# Designing a minibinder for a DUF3168 domain-containing protein

Target, a DUF3168 domain-containing protein: MSNQAIAAALAQRLALLNLPTAYENAPFTPVAGQTFIAENFLPVATQAVGIASNSSDNFGGIYQVTVHAPTGSTKGAGYAMAKQVQDHFPRGLVLTYQGQPVTIMQSSQGPSFTDGDRWLVPVSINYRGFA

Starting binder: SDAEIERKIQEFINQYNVPDLLKEAMGSSPVLIFLLIKFFSRAKVSPRDQLRYARLFFRAILEKVKRKYPDDPELVKRVERQQRKILEAFKASQ

Co-folded model of the target and the binder:
């Protein structure tokens, strides 16, 4: 199992939404007044530890997708996009990248809050991968 | 140093008004994860240090929530439970 392959699988899935997306390692210039999403990959790096006895629980992690809506827009637009993201990663979905399976375990949406000049709606996507 | 990171933690908690944010968010796990990611970015936490600093960060948050909302034990329980789940994922990444 590779964190790079897991991250690629998740990012490929996110890209299918065709939403304005700030990828973690890529430059992104938001359009004024445009809602966008930002992704962060928070991996489980258990391969380097060589765990032999408890393999099933050691390959989980968090893929955080946060909706950034401009202040002054309705919160409804931000929540609608967050729902679109959450529905795009349903529990039980299996993704593959270069033979690496990644299973979506669950997702949850938090309430909106302000950060700078934007409303944020966070969506946390729990995933599992296997070696 | 730990003293420096704890100072940065306190500054972050004050800047985001974290106890009130978590009260409004009902101790929501997606908000806790957002705060952790944002803190790691601002404090430039290396992957090697993530578990240790996440423990310090979450401990400081829980103490502030208990201090500000001592009469809301359900919020405190929820924040503590969600923090534990997040830390378990980090521990597995060691």
């Amino acid at each position: 199992m590779s964190n790079q392959a897991i991250a690629a699988a998740l990012a490929q899935r996110l890209a299918l939404l065709n939403l304005p997306t700030a990828y973690e390692n890529a430059p992104f210039t938001p359009v004024a007044g445009q809602t966008f999403i930002a992704e962060n990959f928070l991996p489980v790096a258990t391969q380097a530890v060589g765990i032999a006895s408890n393999s099933s629980d050691n390959f989980g992690g968090i893929y955080q997708v946060t909706v950034h809506a401009p202040t002054g827009s309705t919160k409804g637009a931000g929540y609608a996009m967050a729902k679109q993201v959450q529905d795009h990663f349903p529990r039980g979905l299996v993704l593959t990248y270069q033979g690496q399976p990644v299973t979506i375990m669950q997702s949850s949406q938090g309430p909106s809050f302000t950060d700078g000049d934007r409303w944020l709606v966070p969506v946390s996507i729990n995933y599992r991968g296997f070696a | 140093s730990d003293a420096e990171i704890e100072r940065k933690i306190q500054e972050f908690i004050n800047q985001y008004n974290v106890p009130d944010l978590l009260k409004e968010a009902m101790g929501s796990s997606p908000v806790l994860i957002f705060l952790l990611i944002k803190f790691f970015s601002r404090a430039k936490v290396s992957p090697r240090d993530q578990l240790r600093y996440a423990r310090l960060f979450f401990r400081a948050i829980l103490e502030k929530v208990k201090r500000k909302y001592p009469d809301d034990p359900e919020l405190v329980k929820r924040v503590e439970r969600q923090q534990r789940k997040i830390l378990e994922a980090f521990k597995a990444s060691q």

Every structure and every effect on binding described here comes from computational prediction, not laboratory measurement.

## Ile33 to Val, Ile37 to Thr, Ala89 to Glu

Does changing the binder's isoleucine 33 to valine, isoleucine 37 to threonine and alanine 89 to glutamate strengthen or weaken the complex? Neither, by prediction, so the starting binder remains the working design.

In helix 3, Val33 still rests against target Ile62 and Gln64, while Thr37 keeps target Asn40 and Gln64 and adds Leu42. Position 89, in helix 5, only grazes the target either way.

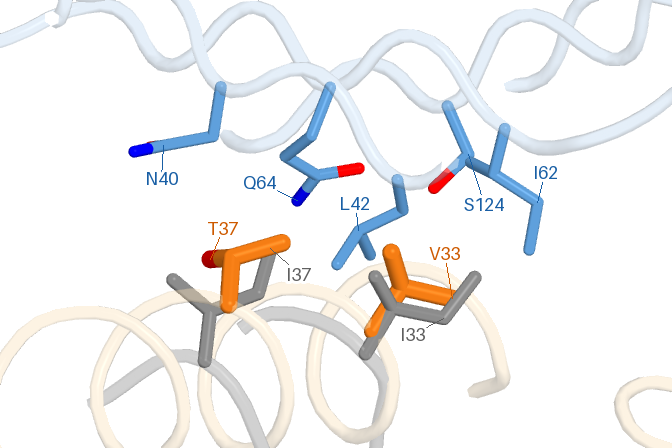
Isoleucine 33 to valine and isoleucine 37 to threonine, with old side chains gray, new ones orange, and target Asn40, Leu42, Ile62 and Gln64 blue. The close-ups each come from a single predicted structure, whose polar contacts are dashed; the discussion ignores those that don't recur across predictions.

## Val31 to Lys, Ala92 to Leu

If we change valine 31 to lysine and alanine 92 to leucine, should the binder improve? No, expect a decline.

Val31 in helix 3 lies against target Phe113, and Ala92 in helix 5 brushes target Asn58. The variant cannot be placed reliably, but a charged lysine may suit that aromatic surface poorly.

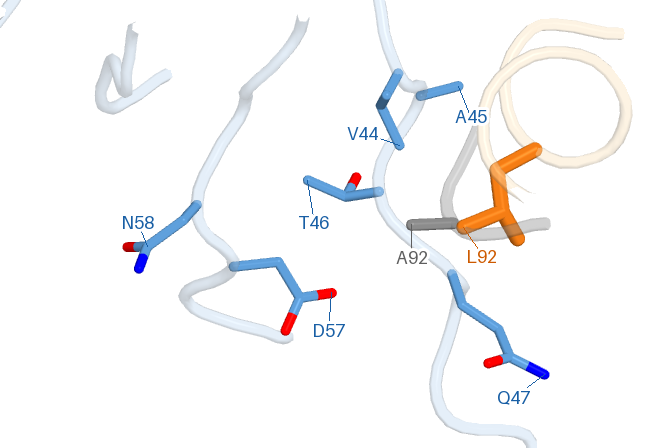
Alanine 92 to leucine, near target Val44, Gln47 and Asn58.

## Ile33 to Phe, Ser93 to Gln

How do isoleucine 33 to phenylalanine and serine 93 to glutamine look for binding? Poor; predicted binding deteriorates.

Ile33 meets target Ile62 and Gln64, and Ser93 in helix 5 meets target Val44. Both replacements are larger and might crowd the interface, though no dependable arrangement emerges to show it.

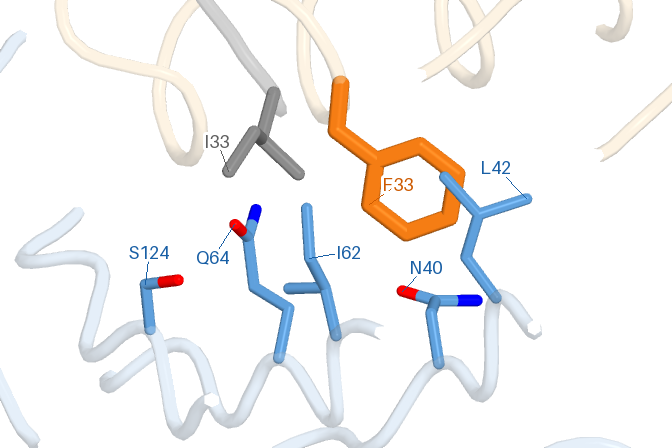
Isoleucine 33 to phenylalanine, near target Ile62 and Gln64.

## Ala25 to Gly, Phe40 to Ile

Are alanine 25 to glycine and phenylalanine 40 to isoleucine enhancing, neutral or detrimental for predicted affinity? Detrimental.

Ala25 only skims target Pro111, and Phe40 in helix 3 has no lasting partner, so the old contacts explain little. The variant's placement is uncertain; glycine may loosen helix 2.

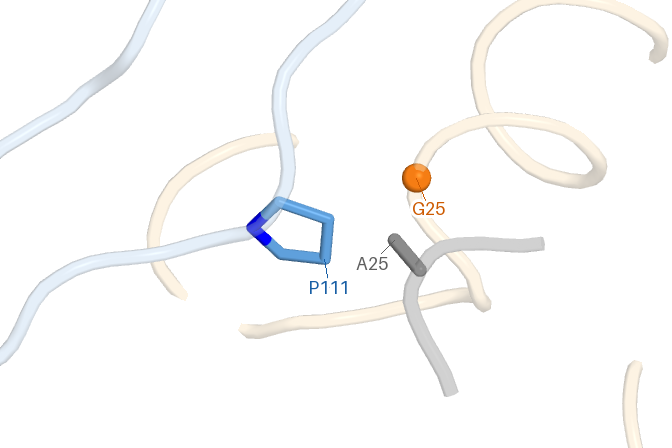
Alanine 25 to glycine, near target Pro111.

## Tyr16 to Arg, Phe34 to Leu, Ala89 to Lys

Do tyrosine 16 to arginine, phenylalanine 34 to leucine and alanine 89 to lysine strengthen or weaken the modelled complex? They do neither.

Binder positions 16 and 89 stay marginal. Leu34 in helix 3 keeps target Phe113 but loses Leu120, and binder Ile33 and Phe90 release target Gln64 and Leu42, respectively. Binder Glu24 may compensate by meeting target Phe113 and hydrogen bonding to Thr114.

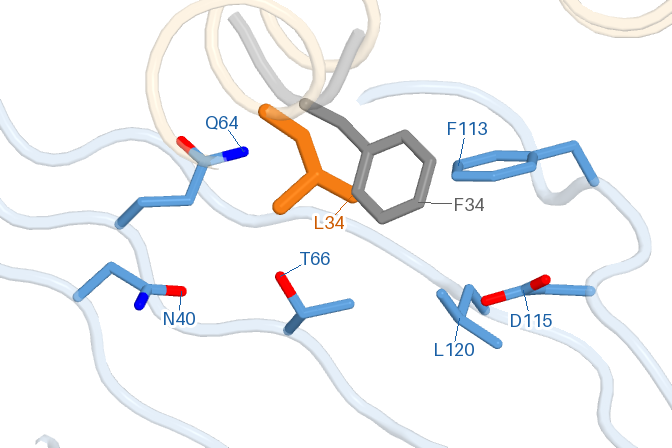
Phenylalanine 34 to leucine, near target Phe113 and Leu120.

## Pro30 to Asp, Gln50 to His

Should we expect improvement from proline 30 to aspartate and glutamine 50 to histidine? Yes, improvement is predicted, and this becomes the working design.

Pro30 in helix 3 lies against target Ser108, Gly110, Ser124 and their neighbours. Aspartate preserves its backbone hydrogen bond to target Gln64 and adds bonds to those serines, which proline's ring cannot make. That seems the likelier source of the gain, since His50 in helix 4 still only brushes target Leu42.

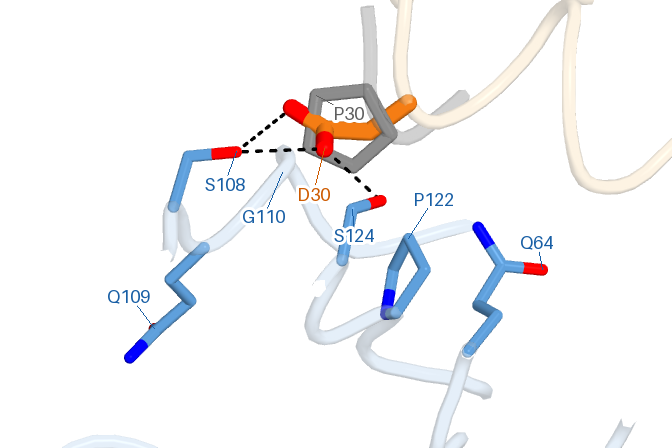
Proline 30 to aspartate, near target Gln64, Ser108 and Ser124.

## Ser28 to Ile, Ala-free swap of Asp30 to His

How do serine 28 to isoleucine and aspartate 30 to histidine look? Very poor; predicted binding falls sharply.

The binder's loop residue Ser28 sits on target Pro111, and Asp30 bonds to the target serines. The variant finds no convincing position, perhaps because histidine's ring cannot replace a compact carboxylate.

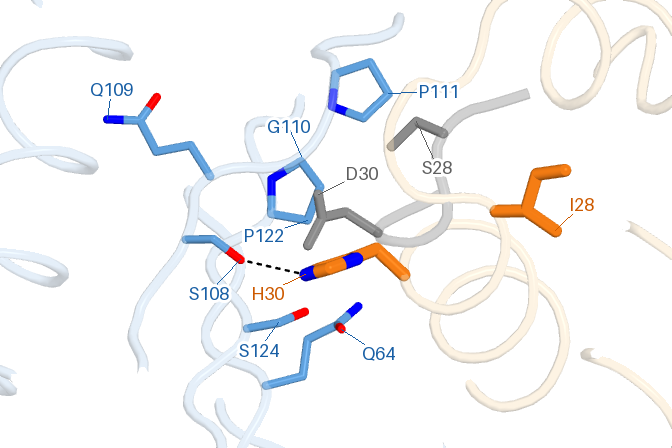
Serine 28 to isoleucine and aspartate 30 to histidine, near target Ser108, Pro111 and Ser124.

## Leu21 to Thr, Phe34 to Trp

Would you class leucine 21 to threonine with phenylalanine 34 to tryptophan as enhancing, neutral or detrimental? Enhancing for predicted affinity, and both swaps carry forward.

Position 21 in helix 2 stays against target Phe113. Trp34 retains target Phe113 and Leu120 while reaching Gln64, Thr66 and Asp115. Its broad ring, with a polar NH, plausibly suits this partly greasy, partly polar surface.

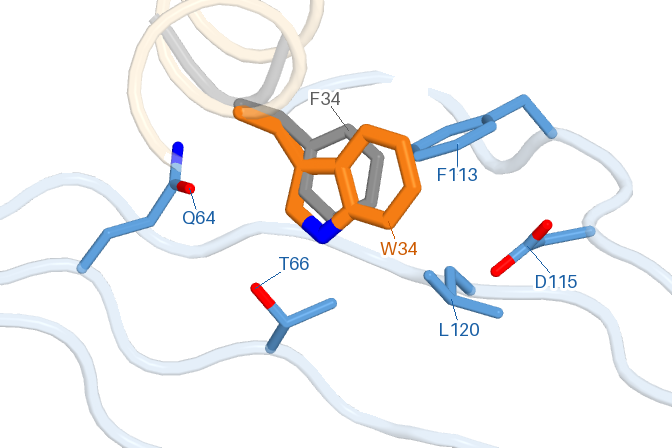
Phenylalanine 34 to tryptophan, near target Thr66, Phe113, Asp115 and Leu120.

## Thr21 to Leu, Phe90 to Val

Do threonine 21 to leucine and phenylalanine 90 to valine strengthen or weaken the complex? They are predicted to weaken it.

The binder shifts, leaving Leu21 only a glancing contact with target Phe113. In helix 5, Phe90 reaches target Leu42, whereas valine, perhaps too short, finds no consistent partner.

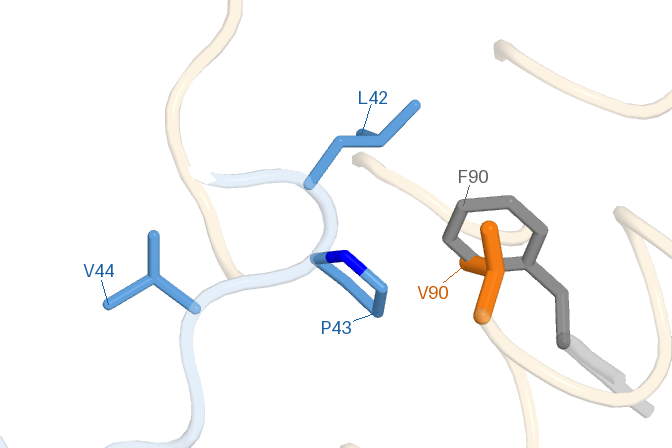
Phenylalanine 90 to valine, near target Leu42 and Val44.

## Ile33 to Thr, Arg78 to Lys

If we change isoleucine 33 to threonine and arginine 78 to lysine, should the binder improve? No, expect a steep decline.

The contacts do not explain it: position 33 still meets target Ile62, and position 78 in helix 5 stays unengaged. Placing a hydroxyl against a hydrophobic partner may be costly.

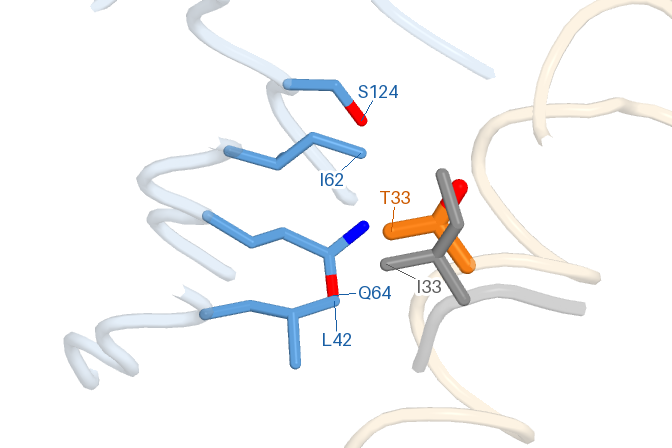
Isoleucine 33 to threonine, near target Leu42 and Ile62.

## Asp30 to Tyr, Val31 to Ala

What is the outlook for aspartate 30 to tyrosine with valine 31 to alanine? Very poor; computed binding deteriorates greatly.

Tyr30 covers more of the target but gives up hydrogen bonds to its Ser124 and Gly110. Ala31 still touches target Phe113, while binder Trp34 loses target Gln64 and Thr66. Extra coverage seems a poor substitute for polar pairing here.

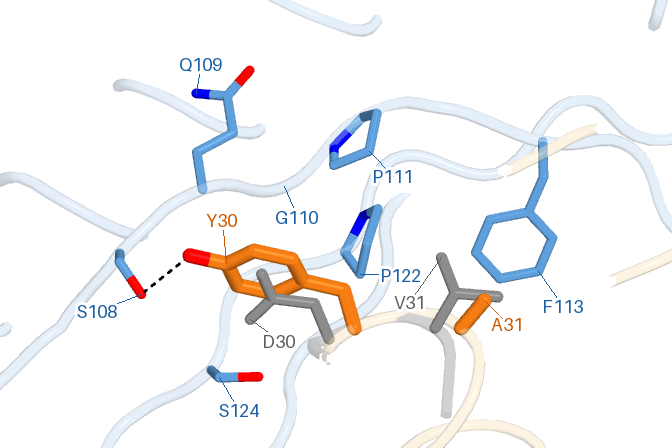
Aspartate 30 to tyrosine and valine 31 to alanine, near target Gly110, Phe113 and Ser124.

## Pro47 to Val, Lys91 to Glu, Ser93 to Ala

Are proline 47 to valine, lysine 91 to glutamate and serine 93 to alanine enhancing, neutral or detrimental? Enhancing, by prediction, so all three join the working design.

Unlike the proline, Val47 in helix 4 settles on target Pro43 and Ala45. Ser93 only skims target Val44 and Ala45 beforehand, whereas Ala93 fits against Gly60. Position 91 stays unengaged. Small nonpolar groups may fit these surfaces more closely, although contacts also change elsewhere: binder Asp30 bonds to the backbone of target Ser124, and binder Trp34 leaves target Gln64 and Thr66.

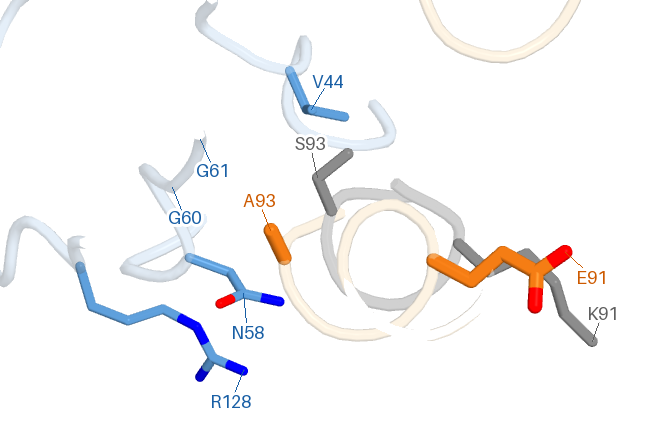
Serine 93 to alanine and lysine 91 to glutamate, with the old binder overlaid on the new pose, near target Val44, Gly60 and Arg128.

## Asp30 to Thr, Ile33 to Leu

Do aspartate 30 to threonine and isoleucine 33 to leucine strengthen or weaken the predicted complex? They weaken it severely.

Leu33 keeps target Ile62, but Thr30 lacks aspartate's hydrogen bonds to target Gln64, Ser108, Gly110 and Ser124. Losing that network is the likelier cause.

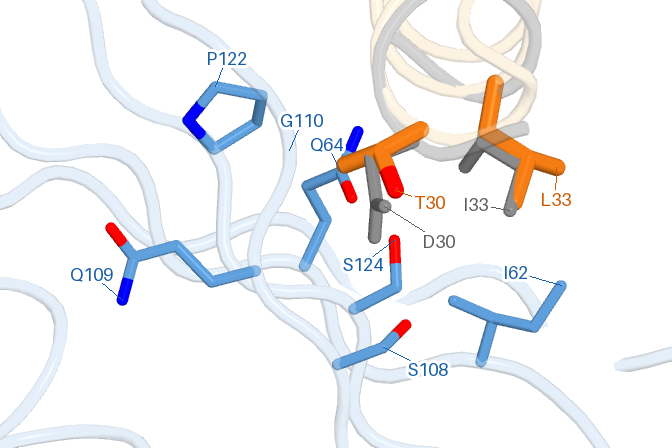
Aspartate 30 to threonine and isoleucine 33 to leucine, near target Ile62, Ser108 and Ser124.

## Ser41 to Lys, Phe90 to Leu

Should serine 41 to lysine and phenylalanine 90 to leucine improve the binder? Yes, improvement is expected, and both are kept.

From helix 3, the long lysine hydrogen bonds to target Asn40, where serine has no regular partner. Leu90 gives up target Leu42 but holds Val44 and Ile62. Binder Ala93 gains a backbone-to-backbone hydrogen bond with target Gly60, suggesting that helix 5 sits more snugly.

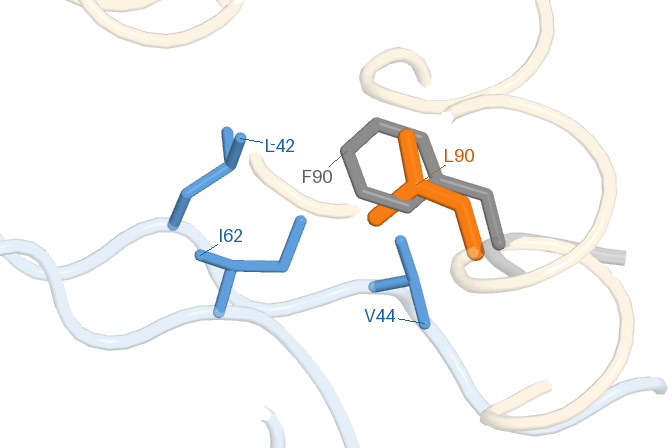
Phenylalanine 90 to leucine, near target Leu42, Val44 and Ile62.

## Trp34 to Phe, Phe40 to Ala, Ala93 to Ser

How do tryptophan 34 to phenylalanine, phenylalanine 40 to alanine and alanine 93 to serine look? Very poor; predicted binding drops steeply.

Each swap removes something. Position 34 loses target Asp115, position 40 loses the contact it has by now with target Leu42, and position 93 loses its backbone bond to target Gly60. Any of these could contribute, even though binder Leu36 picks up target Leu42.

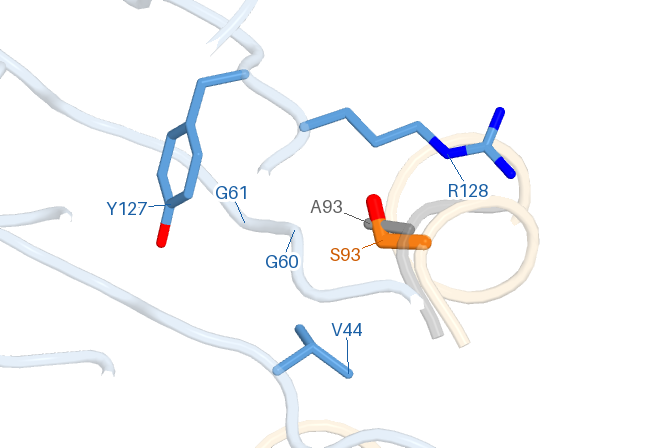
Alanine 93 to serine, near target Gly60 and Arg128.

## Ser28 to Asn, Ile33 to Ala, Ala93 to Phe

Are serine 28 to asparagine, isoleucine 33 to alanine and alanine 93 to phenylalanine enhancing, neutral or detrimental for computed affinity? Detrimental.

Asn28 keeps target Pro111, but Ala33 no longer reaches target Ile62. Phe93 leans on target Gly60 and Arg128 without the backbone bond. One side chain may be too small and the other too bulky.

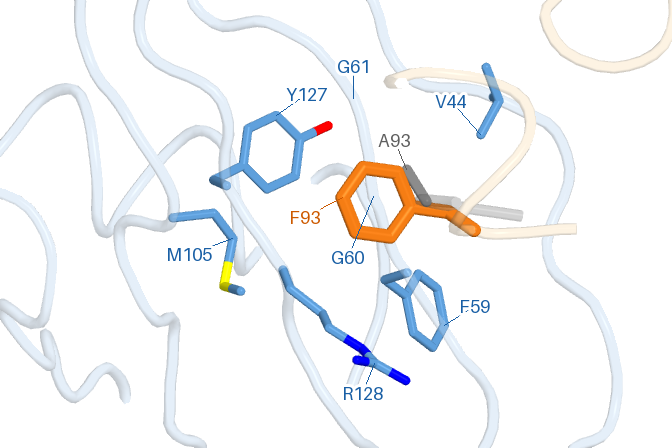
Alanine 93 to phenylalanine, near target Gly60 and Arg128.

## Ser29 to Ala, Trp34 to Tyr, Arg67 to Gln

Do serine 29 to alanine, tryptophan 34 to tyrosine and arginine 67 to glutamine strengthen or weaken the modelled complex? Neither, and the working design stands.

Tyr34 keeps target Phe113, Asp115 and Leu120 and hydrogen bonds to Asp115, so another aromatic with a polar group seems acceptable. Binder positions 29 and 67, in helices 3 and 4, make no sustained contact.

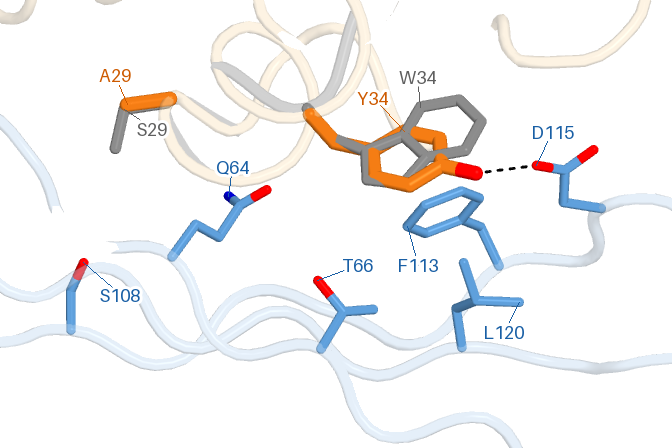
Tryptophan 34 to tyrosine and serine 29 to alanine, near target Ser108, Phe113 and Asp115.

## Ser29 to Ala, Leu51 to Ile

If we change serine 29 to alanine and leucine 51 to isoleucine, should the binder improve? No, expect no meaningful change, and neither swap is kept.

Position 29 stays unengaged. Ile51 in helix 4 newly meets target Val44, perhaps adding little because binder Val47 and Leu90 already cover it.

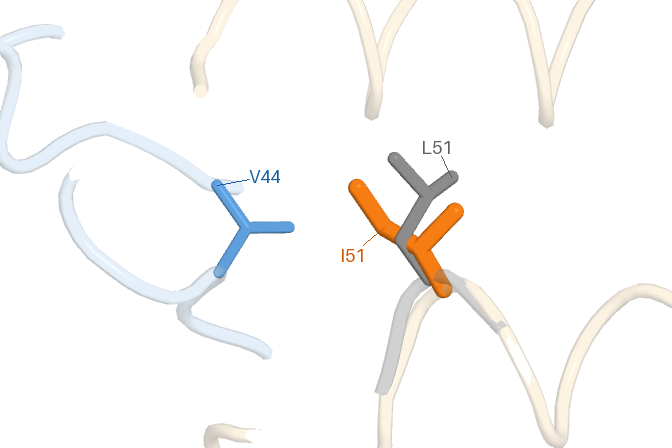
Leucine 51 to isoleucine, near target Val44.

## What does this target want?

The best design overall is the variant that adds serine 41 to lysine and phenylalanine 90 to leucine. It inherits Thr21, Asp30, Trp34, Val47, His50, Glu91 and Ala93, and is predicted to bind far better than the start, with a confidently modelled interface.

Final binder: SDAEIERKIQEFINQYNVPDTLKEAMGSSDVLIWLLIKFFKRAKVSVRDHLRYARLFFRAILEKVKRKYPDDPELVKRVERQQRKILEALEAAQ

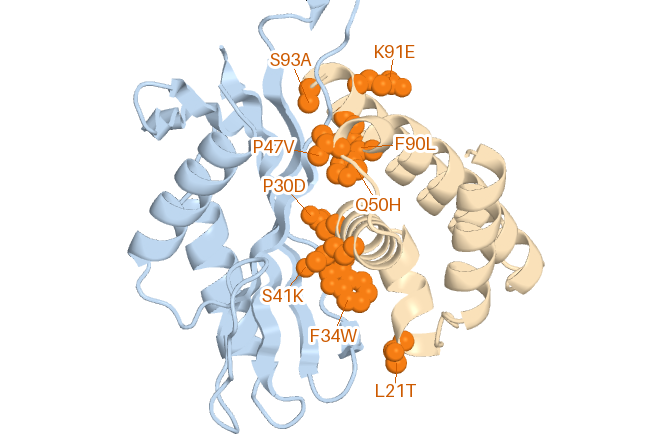
The final complex, with the target pale blue, the binder pale orange and side chains that differ from the start as orange spheres.

No swap is tested alone, so the lessons for single positions are inferences. In binder helix 3, the predictions favor aspartate at 30, hydrogen bonding to target Gln64, Ser108, Gly110 and Ser124. They favor tryptophan or tyrosine at 34, spanning target Phe113, Asp115 and Leu120. Hydrophobic Val31, Ile33, Ile37 and Phe40 cover target Phe113, Ile62 and Leu42, and Lys41 reaches target Asn40.

Beyond that helix, they favor valine at 47 on the target's Pro43 to Ala45 loop, where binder His50 also ends up hydrogen bonding. Leucine suits 90, against target Val44 and Ile62, and alanine suits 93, close to the backbone of target Gly60.

The predictions argue against histidine, tyrosine or threonine at binder position 30, lysine at 31, a polar, tiny or aromatic residue at 33, valine at 90, and anything larger than alanine at 93.